# Reading a nanobody interface, mutant by mutant

Our target is an HTH gntR-type domain-containing protein from Clostridia.

Target sequence: MLRGDESVPEVKDKIVKADSRNEIYNFLRNQILSLAIEPGEMLSENSLSSQMSVSRALVRDALARLIEEGYIVVYPQRGTVVTMIDPERIKQSVHTHIVLEQAVIEEICRQGLTPEQREALEQTLAKQKEITGDNEVLELLAADEHLRYLLSTFCGKEHIWNYFRTMDCDLMRVNYLQYSTFNFKVYMSSLTRWEHTQVEGRLLVDNIMRGDAEAASLICSNHFNTILWNMDTLQGIYPQFFSR

Starting nanobody, numbered sequentially along the chain: EVQLVESGGGVVQPGGSLRLSCAASGFTFSNSINYWYRQAAGIERELIASIDWNGLTHYVKSVKGRFTISRDNSENTMYLQMNSLRAEDTGLYYCAKAVITPVPGIPFRYSPTFYWGQGTLVTVSS

A model of the two together, with the target as the first chain:
């Protein structure tokens, strides 16, 4: 969230309105990702506008983006509803990510990275490493998202990233659940799922920088397949969030 | 060994309130996912509320706004505050706990073990 200066009202013209639109969208998306707004819950423009003290037009814009991204659906006579998490859609999202991200990795390894691109990756990993709190799962997800966004951008494939944004609503919520649920150590040699993901990010970037597309692709594939390994456990723990 | 013991059930009039407790031994609630289920006569047991180790709570629609799940880690106790009780809330109330452990030999794959209490009866009658 942008933090404004102490008293500079003139800075709050059109730029603030654009930031307010993104801020409303990000706030609602994060409420949905963290299950604070639950799958199956009804949403009201009027209620949200009142609770957030913003215009209905701004709420409507944010909801339109969430509809496009699959987080909510509008029923003609029932209203606006947060979608249930669909395990079959997650399987398809994982498969799509593996195939398309392997292609992105191969292209980056082929063309190499500029010094600016290397620095951007290192900054993202450094931010990821700074995330240590038990209640910072949303920040971990955002850092992982940013890492993968950068990879698509570096080979000119921003449209692939846009497609991921329209299909990942279930995957993102399941990622929240797995990172929040499996954030513990069982014995002295284990990592949390959270800590393991940070190590995976480092290894992925290192192998891309070496030009080792095969190793990087394997790390990518394992990252996404691990989500599938725990789907039954997550459905058992959170049966209320999943569709049948 | 994990044991869960419910208490606080009883007879209450419609619109009344009741507070259920679930005492646990063998581990703390802060390291597990904790649940309240209920079972009405002739119906399968249904999940009604849960609280995870981060304190995130979830409720089914029929109780949301009326029931509140909470925990006290210092006493290894979980609670269900039930307000505005209705006749359809009558049933046997179970606490449950999911303990999540790694699957042996498979990195980062986890398996839940569920533990159940014996239940406490809640009757809402006029």
């Amino acid at each position: 969230m942008l933090r404004g200066d102490e008293s500079v009202p003139e800075v709050k013209d059109k730029i603030v309105k654009a930031d307010s639109r993104n801020e409303i969208y990000n706030f609602l998306r994060n409420q949905i990702l963290s299950l604070a707004i639950e799958p199956g819950e009804m949403l009201s423009e009027n209620s949200l506008s009142s609770q957030m003290s913003v215009s209905r037009a701004l709420v409507r814009d944010a909801l339109a983006r969430l509809i496009e991204e699959g987080y909510i659906v509008v029923y003609p006579q029932r209203g606006t509803v947060v979608t249930m998490i669909d395990p079959e859609r997650i399987k398809q999202s994982v498969h799509t990510h593996i195939v398309l991200e392997q292609a992105v990795i191969e292209e980056i390894c082929r063309q190499g990275l500029t010094p600016e691109q290397r620095e951007a990756l290192e900054q993202t990993l450094a931010k990821q490493k700074e995330i240590t709190g038990d209640n910072e799962v949303l920040e971990l997800l955002a850092a992982d998202e940013h890492l993968r966004y950068l990879l698509s951008t570096f080979c000119g494939k921003e449209h692939i990233w846009n497609y991921f944004r329209t299909m990942d609503c279930d995957l993102m919520r399941v990622n929240y659940l797995q990172y929040s649920t499996f954030n513990f150590k069982v014995y002295m040699s284990s990592l949390t799922r959270w800590e393991h993901t940070q190590v995976e990010g480092r290894l992925l970037v290192d192998n891309i920088m070496r030009g080792d597309a095969e190793a990087a692709s394997l790390i990518c594939s394992n990252h996404f397949n691990t989500i599938l390994w725990n789907m039954d456990t997550l459905q058992g723990i959170y049966p209320q969030f999943f569709s049948r | 060994e994990v044991q869960l013991v419910e208490s606080g059930g009883g007879v209450v009039q419609p619109g009344g309130s009741l507070r259920l407790s679930c005492a646990a031994s063998g581990f703390t609630f802060s390291n597990s996912i904790n649940y309240w289920y209920r079972q009405a006569a002739g119906i399968e047991r249904e999940l009604i509320a849960s609280i995870d180790w981060n304190g995130l709570t979830h409720y089914v629609k029929s109780v949301k706004g009326r029931f509140t799940i909470s925990r006290d880690n210092s006493e290894n106790t979980m609670y269900l505050q039930m307000n505005s009780l209705r006749a359809e809330d009558t049933g046997l109330y179970y606490c449950a706990k999911a303990v999540i452990t790694p699957v042996p030999g498979i990195p980062f794959r986890y398996s839940p073990t569920f533990y159940w209490g014996q239940g406490t009866l809640v009757t809402v009658s006029s």

Every structure here is a prediction, and computation, not measurement, decides whether a mutation strengthens, weakens or maintains binding.

## 1. I33H

We begin in the nanobody's CDR1 with I33H, which scores about level with the starting design. Ile33 rests against target Ile237, and histidine does the same, while binder Trp53 picks up a hydrogen bond to the backbone of target Thr181. Apparently a flat, more polar ring can cover this spot about as well as a branched hydrocarbon. The start remains our working design.

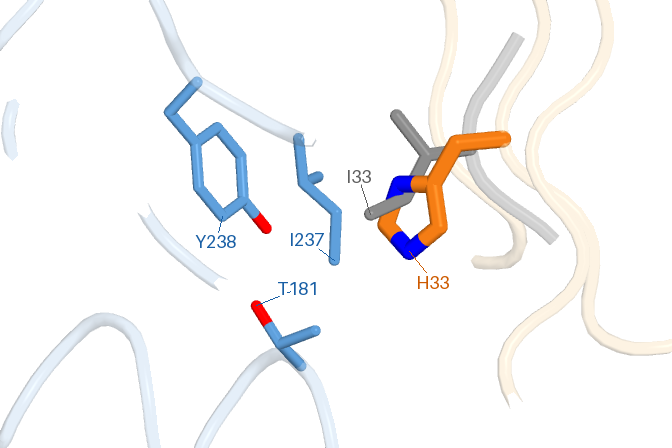
I33H near target Thr181, Ile237 and Tyr238, with the old side chain gray, the new one orange and target residues blue. The close-ups each come from a single predicted structure, whose polar contacts are dashed; some don't hold up in repeat predictions, and the text doesn't count them.

## 2. Y59G, I100D and Y110H

Now take Y59G in CDR2 together with I100D and Y110H in CDR3. This mutant is inferior by the score, and we leave it behind.

Binder Ile100 and Tyr110 both lie against target Phe182 and Phe184. The mutant docks differently: its Asp100 finds no lasting partner, and its His110 only grazes target Asp134 and Ser180. Binder position 59 is marginal before and after. Offering charged or polar groups to two phenylalanines is a plausible cost, though we cannot separate the three mutations.

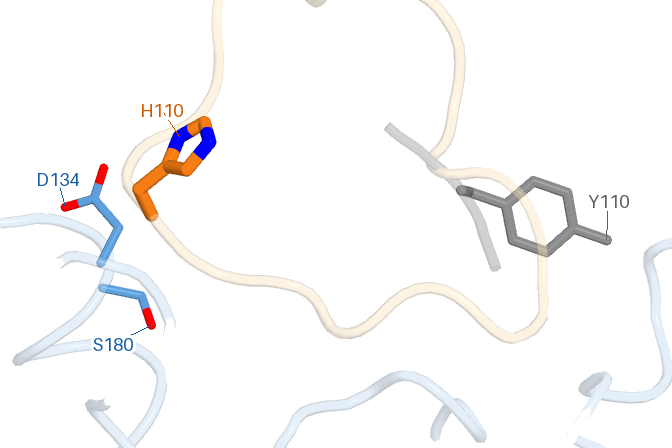
Y110H near target Asp134 and Ser180, with the old binder laid onto the new pose.

## 3. H58W

H58W, in CDR2, is superior by the score. Binder His58 sits against target Glu38, Gln240 and Phe241, and hydrogen-bonds to the glutamate. In this model, tryptophan retains just the glutamine and phenylalanine contacts, and its broader ring probably covers them better.

The surroundings adjust too. Binder Asp52 gains a hydrogen bond to target Tyr238, binder Lys64 forms a salt bridge with target Glu38, and binder Pro112 reaches target Ile237, while framework Leu47 lets go of target Pro239. We carry H58W forward.

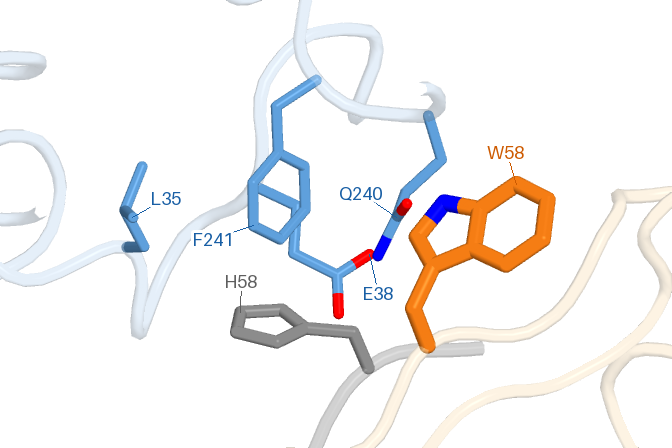
H58W among target Leu35, Glu38, Gln240 and Phe241.

## 4. F108G

What about F108G, in CDR3? By the score it is superior, and it joins the working design.

Binder Phe108 lies against target Leu191, Arg193 and His196. Glycine gives up that packing, keeps the backbone hydrogen bond to target Asn230, and adds another to His196. The pose shifts, bringing binder Val103 onto target Trp229 and binder Arg109 into a hydrogen bond with target Thr226. The Lys64 salt bridge goes, as does a contact between binder Trp53 and target Ser180. One reading is that a small, flexible residue lets the loop settle more snugly against the target's helices.

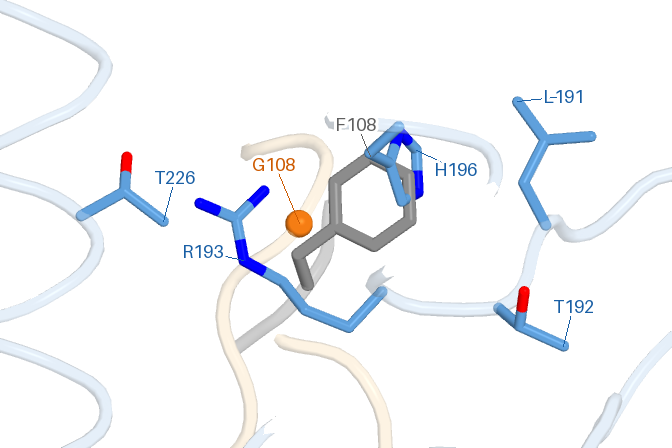
F108G with target Leu191, Arg193, His196 and Thr226.

## 5. W53S, G108F and R109Q

Combine W53S, G108F and R109Q, and the mutant is far inferior by the score. In the working design, Trp53 covers target Thr181 and Phe184, Gly108 bonds through its backbone, and Arg109 engages target Thr226 and Trp229. With all three changed, the nanobody cannot be placed reliably, so we have no new contacts to interpret. We keep none of these mutations.

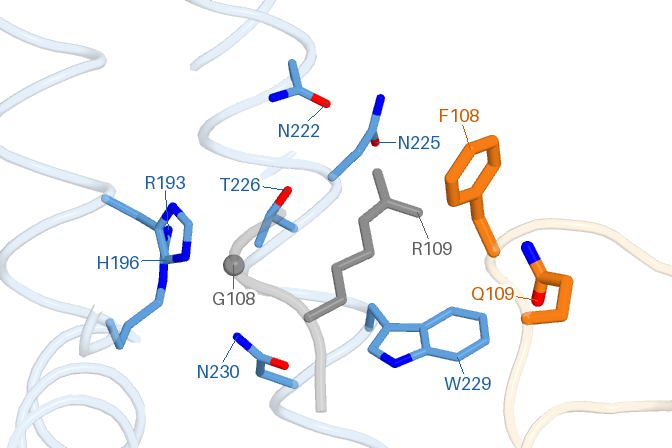
R109Q and G108F laid onto the earlier design's pose, near target Arg193, His196, Thr226 and Trp229.

## 6. Y110F

Y110F removes a hydroxyl from CDR3 and leaves the score essentially unchanged. The hydrogen bond to the backbone of target Leu191 disappears. The ring still meets target Phe182, however, trading Phe184 for Arg193, and the backbone bonds to target Trp229, Asn230 and Thr233 all survive. So the hydroxyl looks dispensable. The working design keeps its tyrosine.

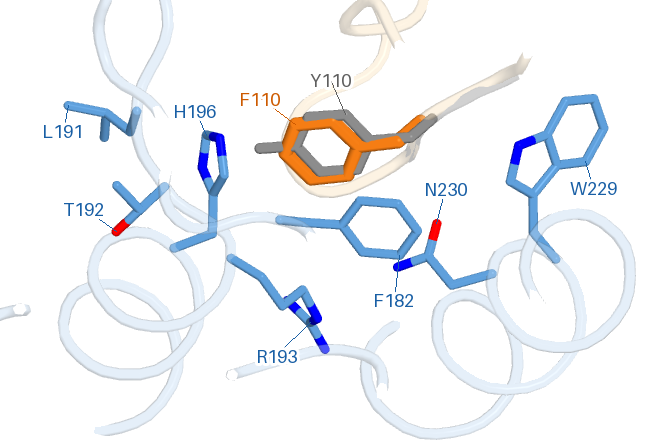
Y110F with target Phe182, Leu191, Arg193, Trp229 and Asn230.

## 7. Y35T, D52N and G108S

Here each CDR takes one mutation: Y35T, D52N and G108S. The score puts this mutant in the inferior place, so the working design stands.

Binder Tyr35 leans on target Ile237 and hydrogen-bonds to its backbone, whereas the shorter threonine makes no consistent contact. Binder Asn52 merely brushes target Tyr238, where aspartate has a hydrogen bond. Binder Ser108 does gain a bond to target Arg193, but binder Tyr110 loses its bond to target Leu191. The losses may outweigh the gains, although no single mutation can take the blame.

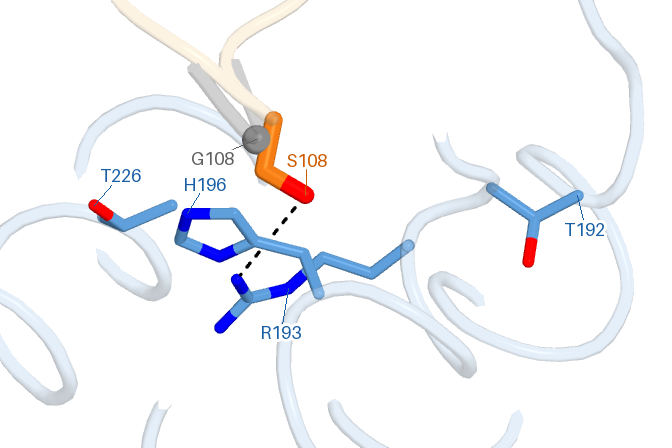
G108S beside target Thr192, Arg193, His196 and Thr226.

## 8. W53N, A98Y and Y110T

With W53N, A98Y and Y110T, we get a mutant that is far inferior by the score, and we set it aside. Binder Trp53 and Tyr110, both in contact with target Phe184, become small and polar. Binder Ala98, which scarcely reaches target Ile237, becomes bulky. Lost aromatic packing and new crowding are both possible, but there is no trustworthy pose to tell us.

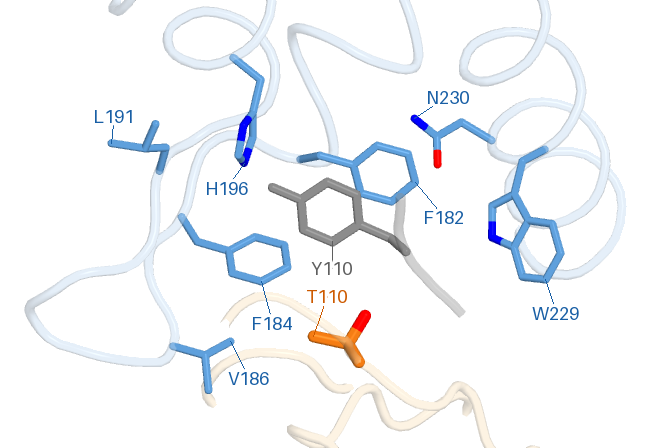
Y110T laid onto the earlier design's pose, near target Phe182, Phe184, Leu191 and Trp229.

## 9. Y110R

On its own, Y110R proves far inferior by the score. Binder Tyr110 sets its ring against target Phe182 and Phe184, and with arginine there, the prediction settles on no dependable arrangement. Recall that phenylalanine is tolerated. We can infer that a flexible, charged chain is a poor substitute for a ring in this aromatic neighbourhood. Tyrosine stays.

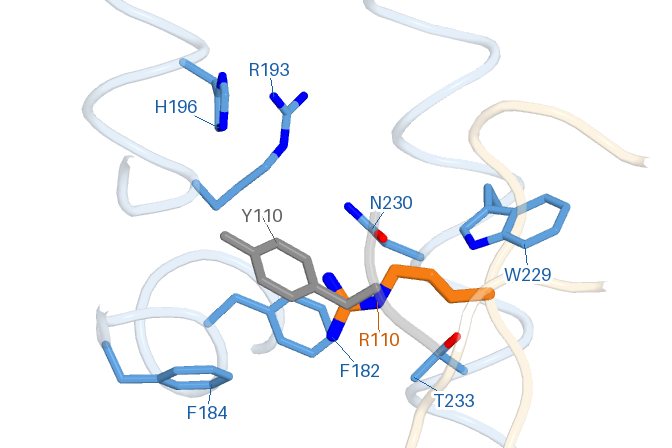
Y110R laid onto the earlier design's pose, among target Phe182, Phe184, Arg193 and Trp229.

## 10. R109S

Step back one residue, to R109S. By the score, this is far inferior to the working design. Binder Arg109 hydrogen-bonds to target Thr226 and lies along target Trp229, while serine holds on to neither, and the pose shifts. Arginine's long stem and polar tip probably supply both packing and reach, so we retain it.

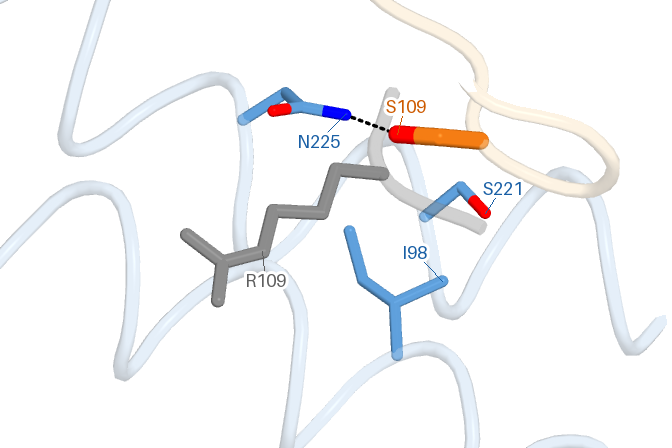
R109S near target Ile98, Ser221 and Asn225, with the old binder laid onto the new pose.

## 11. N31K

Back in CDR1, N31K roughly ties with the working design. Asparagine and lysine both touch target Phe184, lysine presumably through its hydrocarbon stem. Binder Gly108 loses its backbone bond to target His196 without an evident penalty. The position seems tolerant, but the mutation is not carried forward.

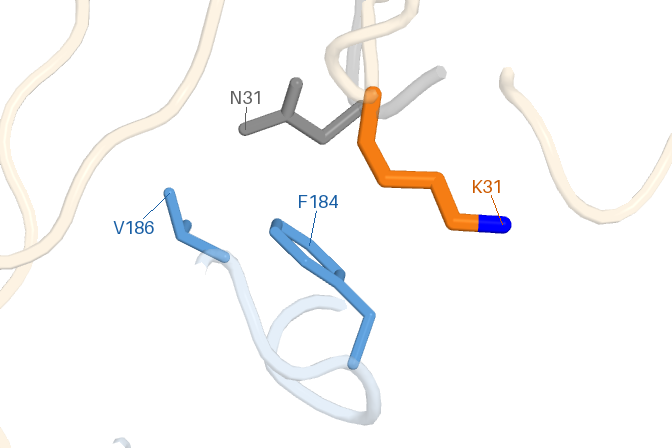
N31K next to target Phe184 and Val186.

## 12. W58N

The CDR2 mutation W58N comes out inferior by the score. Binder Trp58 presses against target Gln240, whereas asparagine only skims that residue and target Glu38 and Phe241. Tryptophan now outranks both histidine and asparagine, which suggests that a broad surface matters more here than hydrogen-bonding ability. We keep Trp58.

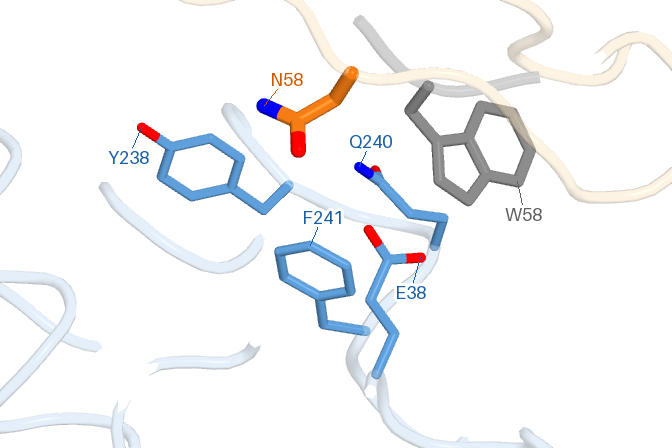
W58N with target Glu38, Tyr238, Gln240 and Phe241.

## 13. I33P

Put proline into CDR1, with I33P, and the result is inferior by the score. Proline still contacts target Ile237, so we look elsewhere. Binder Asn31 and Trp53 both lose target Phe184, and binder Pro112 loses target Ile237. Since histidine is tolerated here, the likely trouble is proline's constrained backbone, which may displace its neighbours. Isoleucine remains.

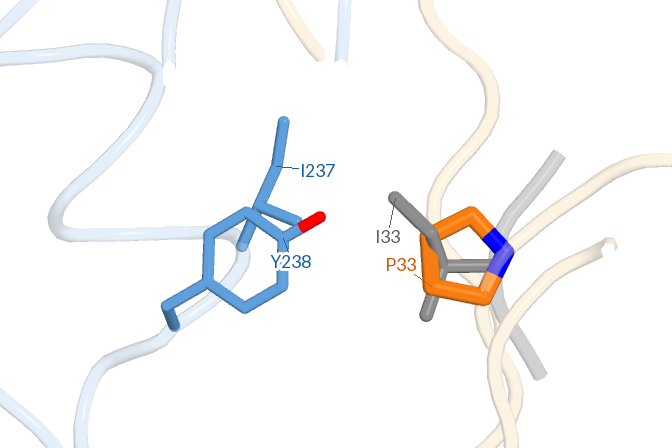
I33P beside target Ile237 and Tyr238.

## 14. P107I, G108F and R109Q

Three adjacent CDR3 mutations, P107I, G108F and R109Q, together rank as inferior by the score and are dropped.

There is new packing: binder Ile107 reaches target Val186, and binder Phe108 meets target Val186, Arg193 and His196. But binder Gln109 lacks arginine's hold on target Thr226 and hardly meets Trp229. Binder Val103 also leaves that tryptophan, and binder Trp53 leaves target Phe184. The added hydrophobic contact apparently fails to repay these losses, in line with the single mutants at 108 and 109.

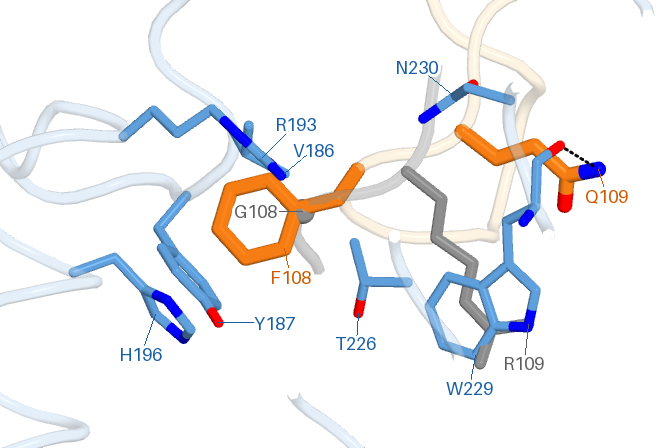
G108F and R109Q with target Val186, Arg193, His196, Thr226 and Trp229.

## 15. N31V, I100V and S111T

Next come N31V in CDR1, and I100V and S111T in CDR3. The mutant is superior by the score, and all three enter the working design.

Binder Val31 still touches target Phe184, binder Val100 still spans target Phe182, Phe184 and Ile237, and binder Thr111 stays at the fringe, near target Thr233. Valine may suit a phenylalanine neighbour better than asparagine does, but these nearly unchanged contacts do not explain the gain. The credit belongs to the set.

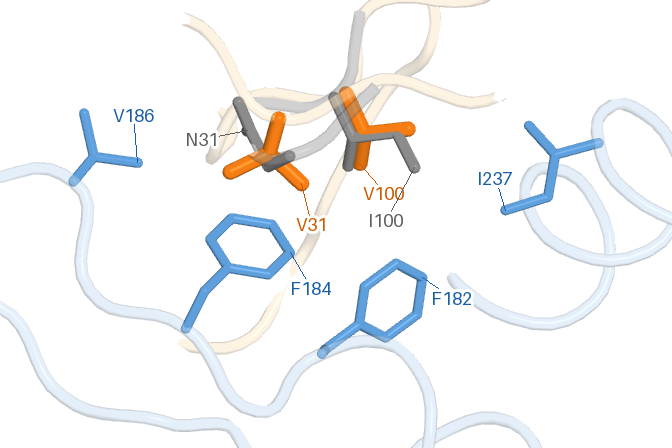
I100V and N31V with target Phe182, Phe184, Val186 and Ile237.

## 16. Y110L

Can leucine stand in for tyrosine? Y110L is far inferior by the score. Leucine keeps target Phe182 but loses Phe184, Arg193 and the bond to Leu191, and of the backbone bonds, only that to target Thr233 persists. The pose shifts, binder Val100 leaves target Phe182, and binder Arg109 loses its bonds to target Asn222 and Thr226. Hydrophobicity alone seems insufficient: a flat ring probably helps position the whole loop. Tyr110 stays.

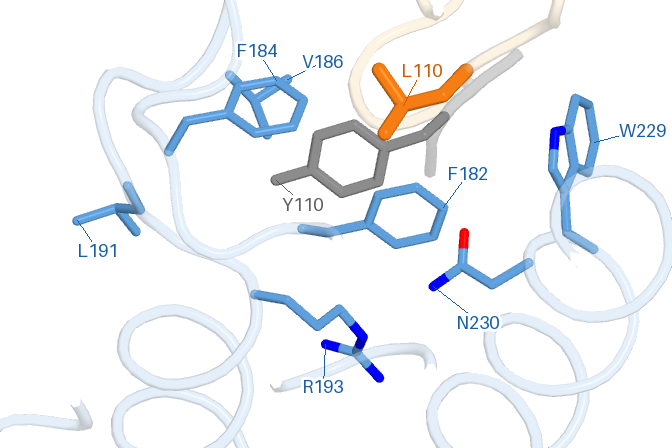
Y110L among target Phe182, Phe184, Leu191, Arg193 and Trp229.

## What this target wants from a binder

The best design in the series carries N31V, H58W, I100V, F108G and S111T. It is far superior to the start by the score, and its interface is predicted with confidence.

Its sequence: EVQLVESGGGVVQPGGSLRLSCAASGFTFSVSINYWYRQAAGIERELIASIDWNGLTWYVKSVKGRFTISRDNSENTMYLQMNSLRAEDTGLYYCAKAVVTPVPGIPGRYTPTFYWGQGTLVTVSS

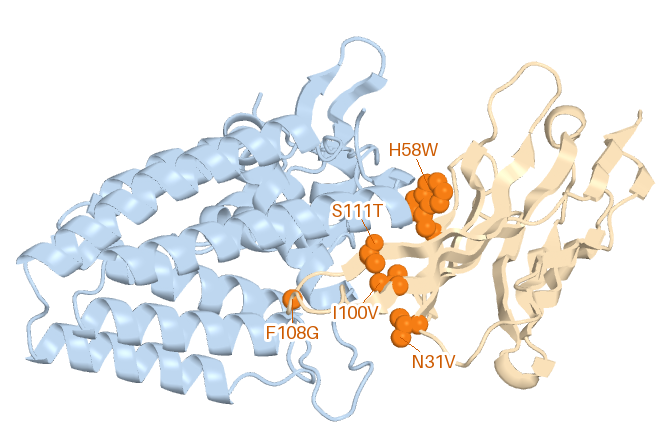
The whole final complex, with the target pale blue, the binder pale orange and side chains that differ from the start as orange spheres.

So what do the predictions favor? In CDR3, they favor tyrosine or phenylalanine at 110, with the ring against target Phe182 and the backbone bonded to target Trp229, Asn230 and Thr233. Beside it, they favor arginine at 109, reaching target Asn222, Thr226 and Trp229, and glycine over phenylalanine at 108.

They also favor nonpolar cover for target Phe184, supplied here by binder Val31, Trp53 and Val100. Around target Ile237 and Tyr238, binder Ile33 and Tyr35 provide packing, and Tyr35 and Asp52 provide hydrogen bonds, although binder positions 35, 52, 53 and 100 are only varied in combinations. At binder position 58, the preference is for a broad tryptophan against target Gln240 and Phe241, and in the final model it also bonds to target Glu38.

For predicted binding, the things to avoid are leucine or arginine at 110, a short side chain at 109, a small polar one at 58, and proline at 33. And judge any added bulk by its effect on the neighbours, because in these models a loop can do better with one side chain fewer.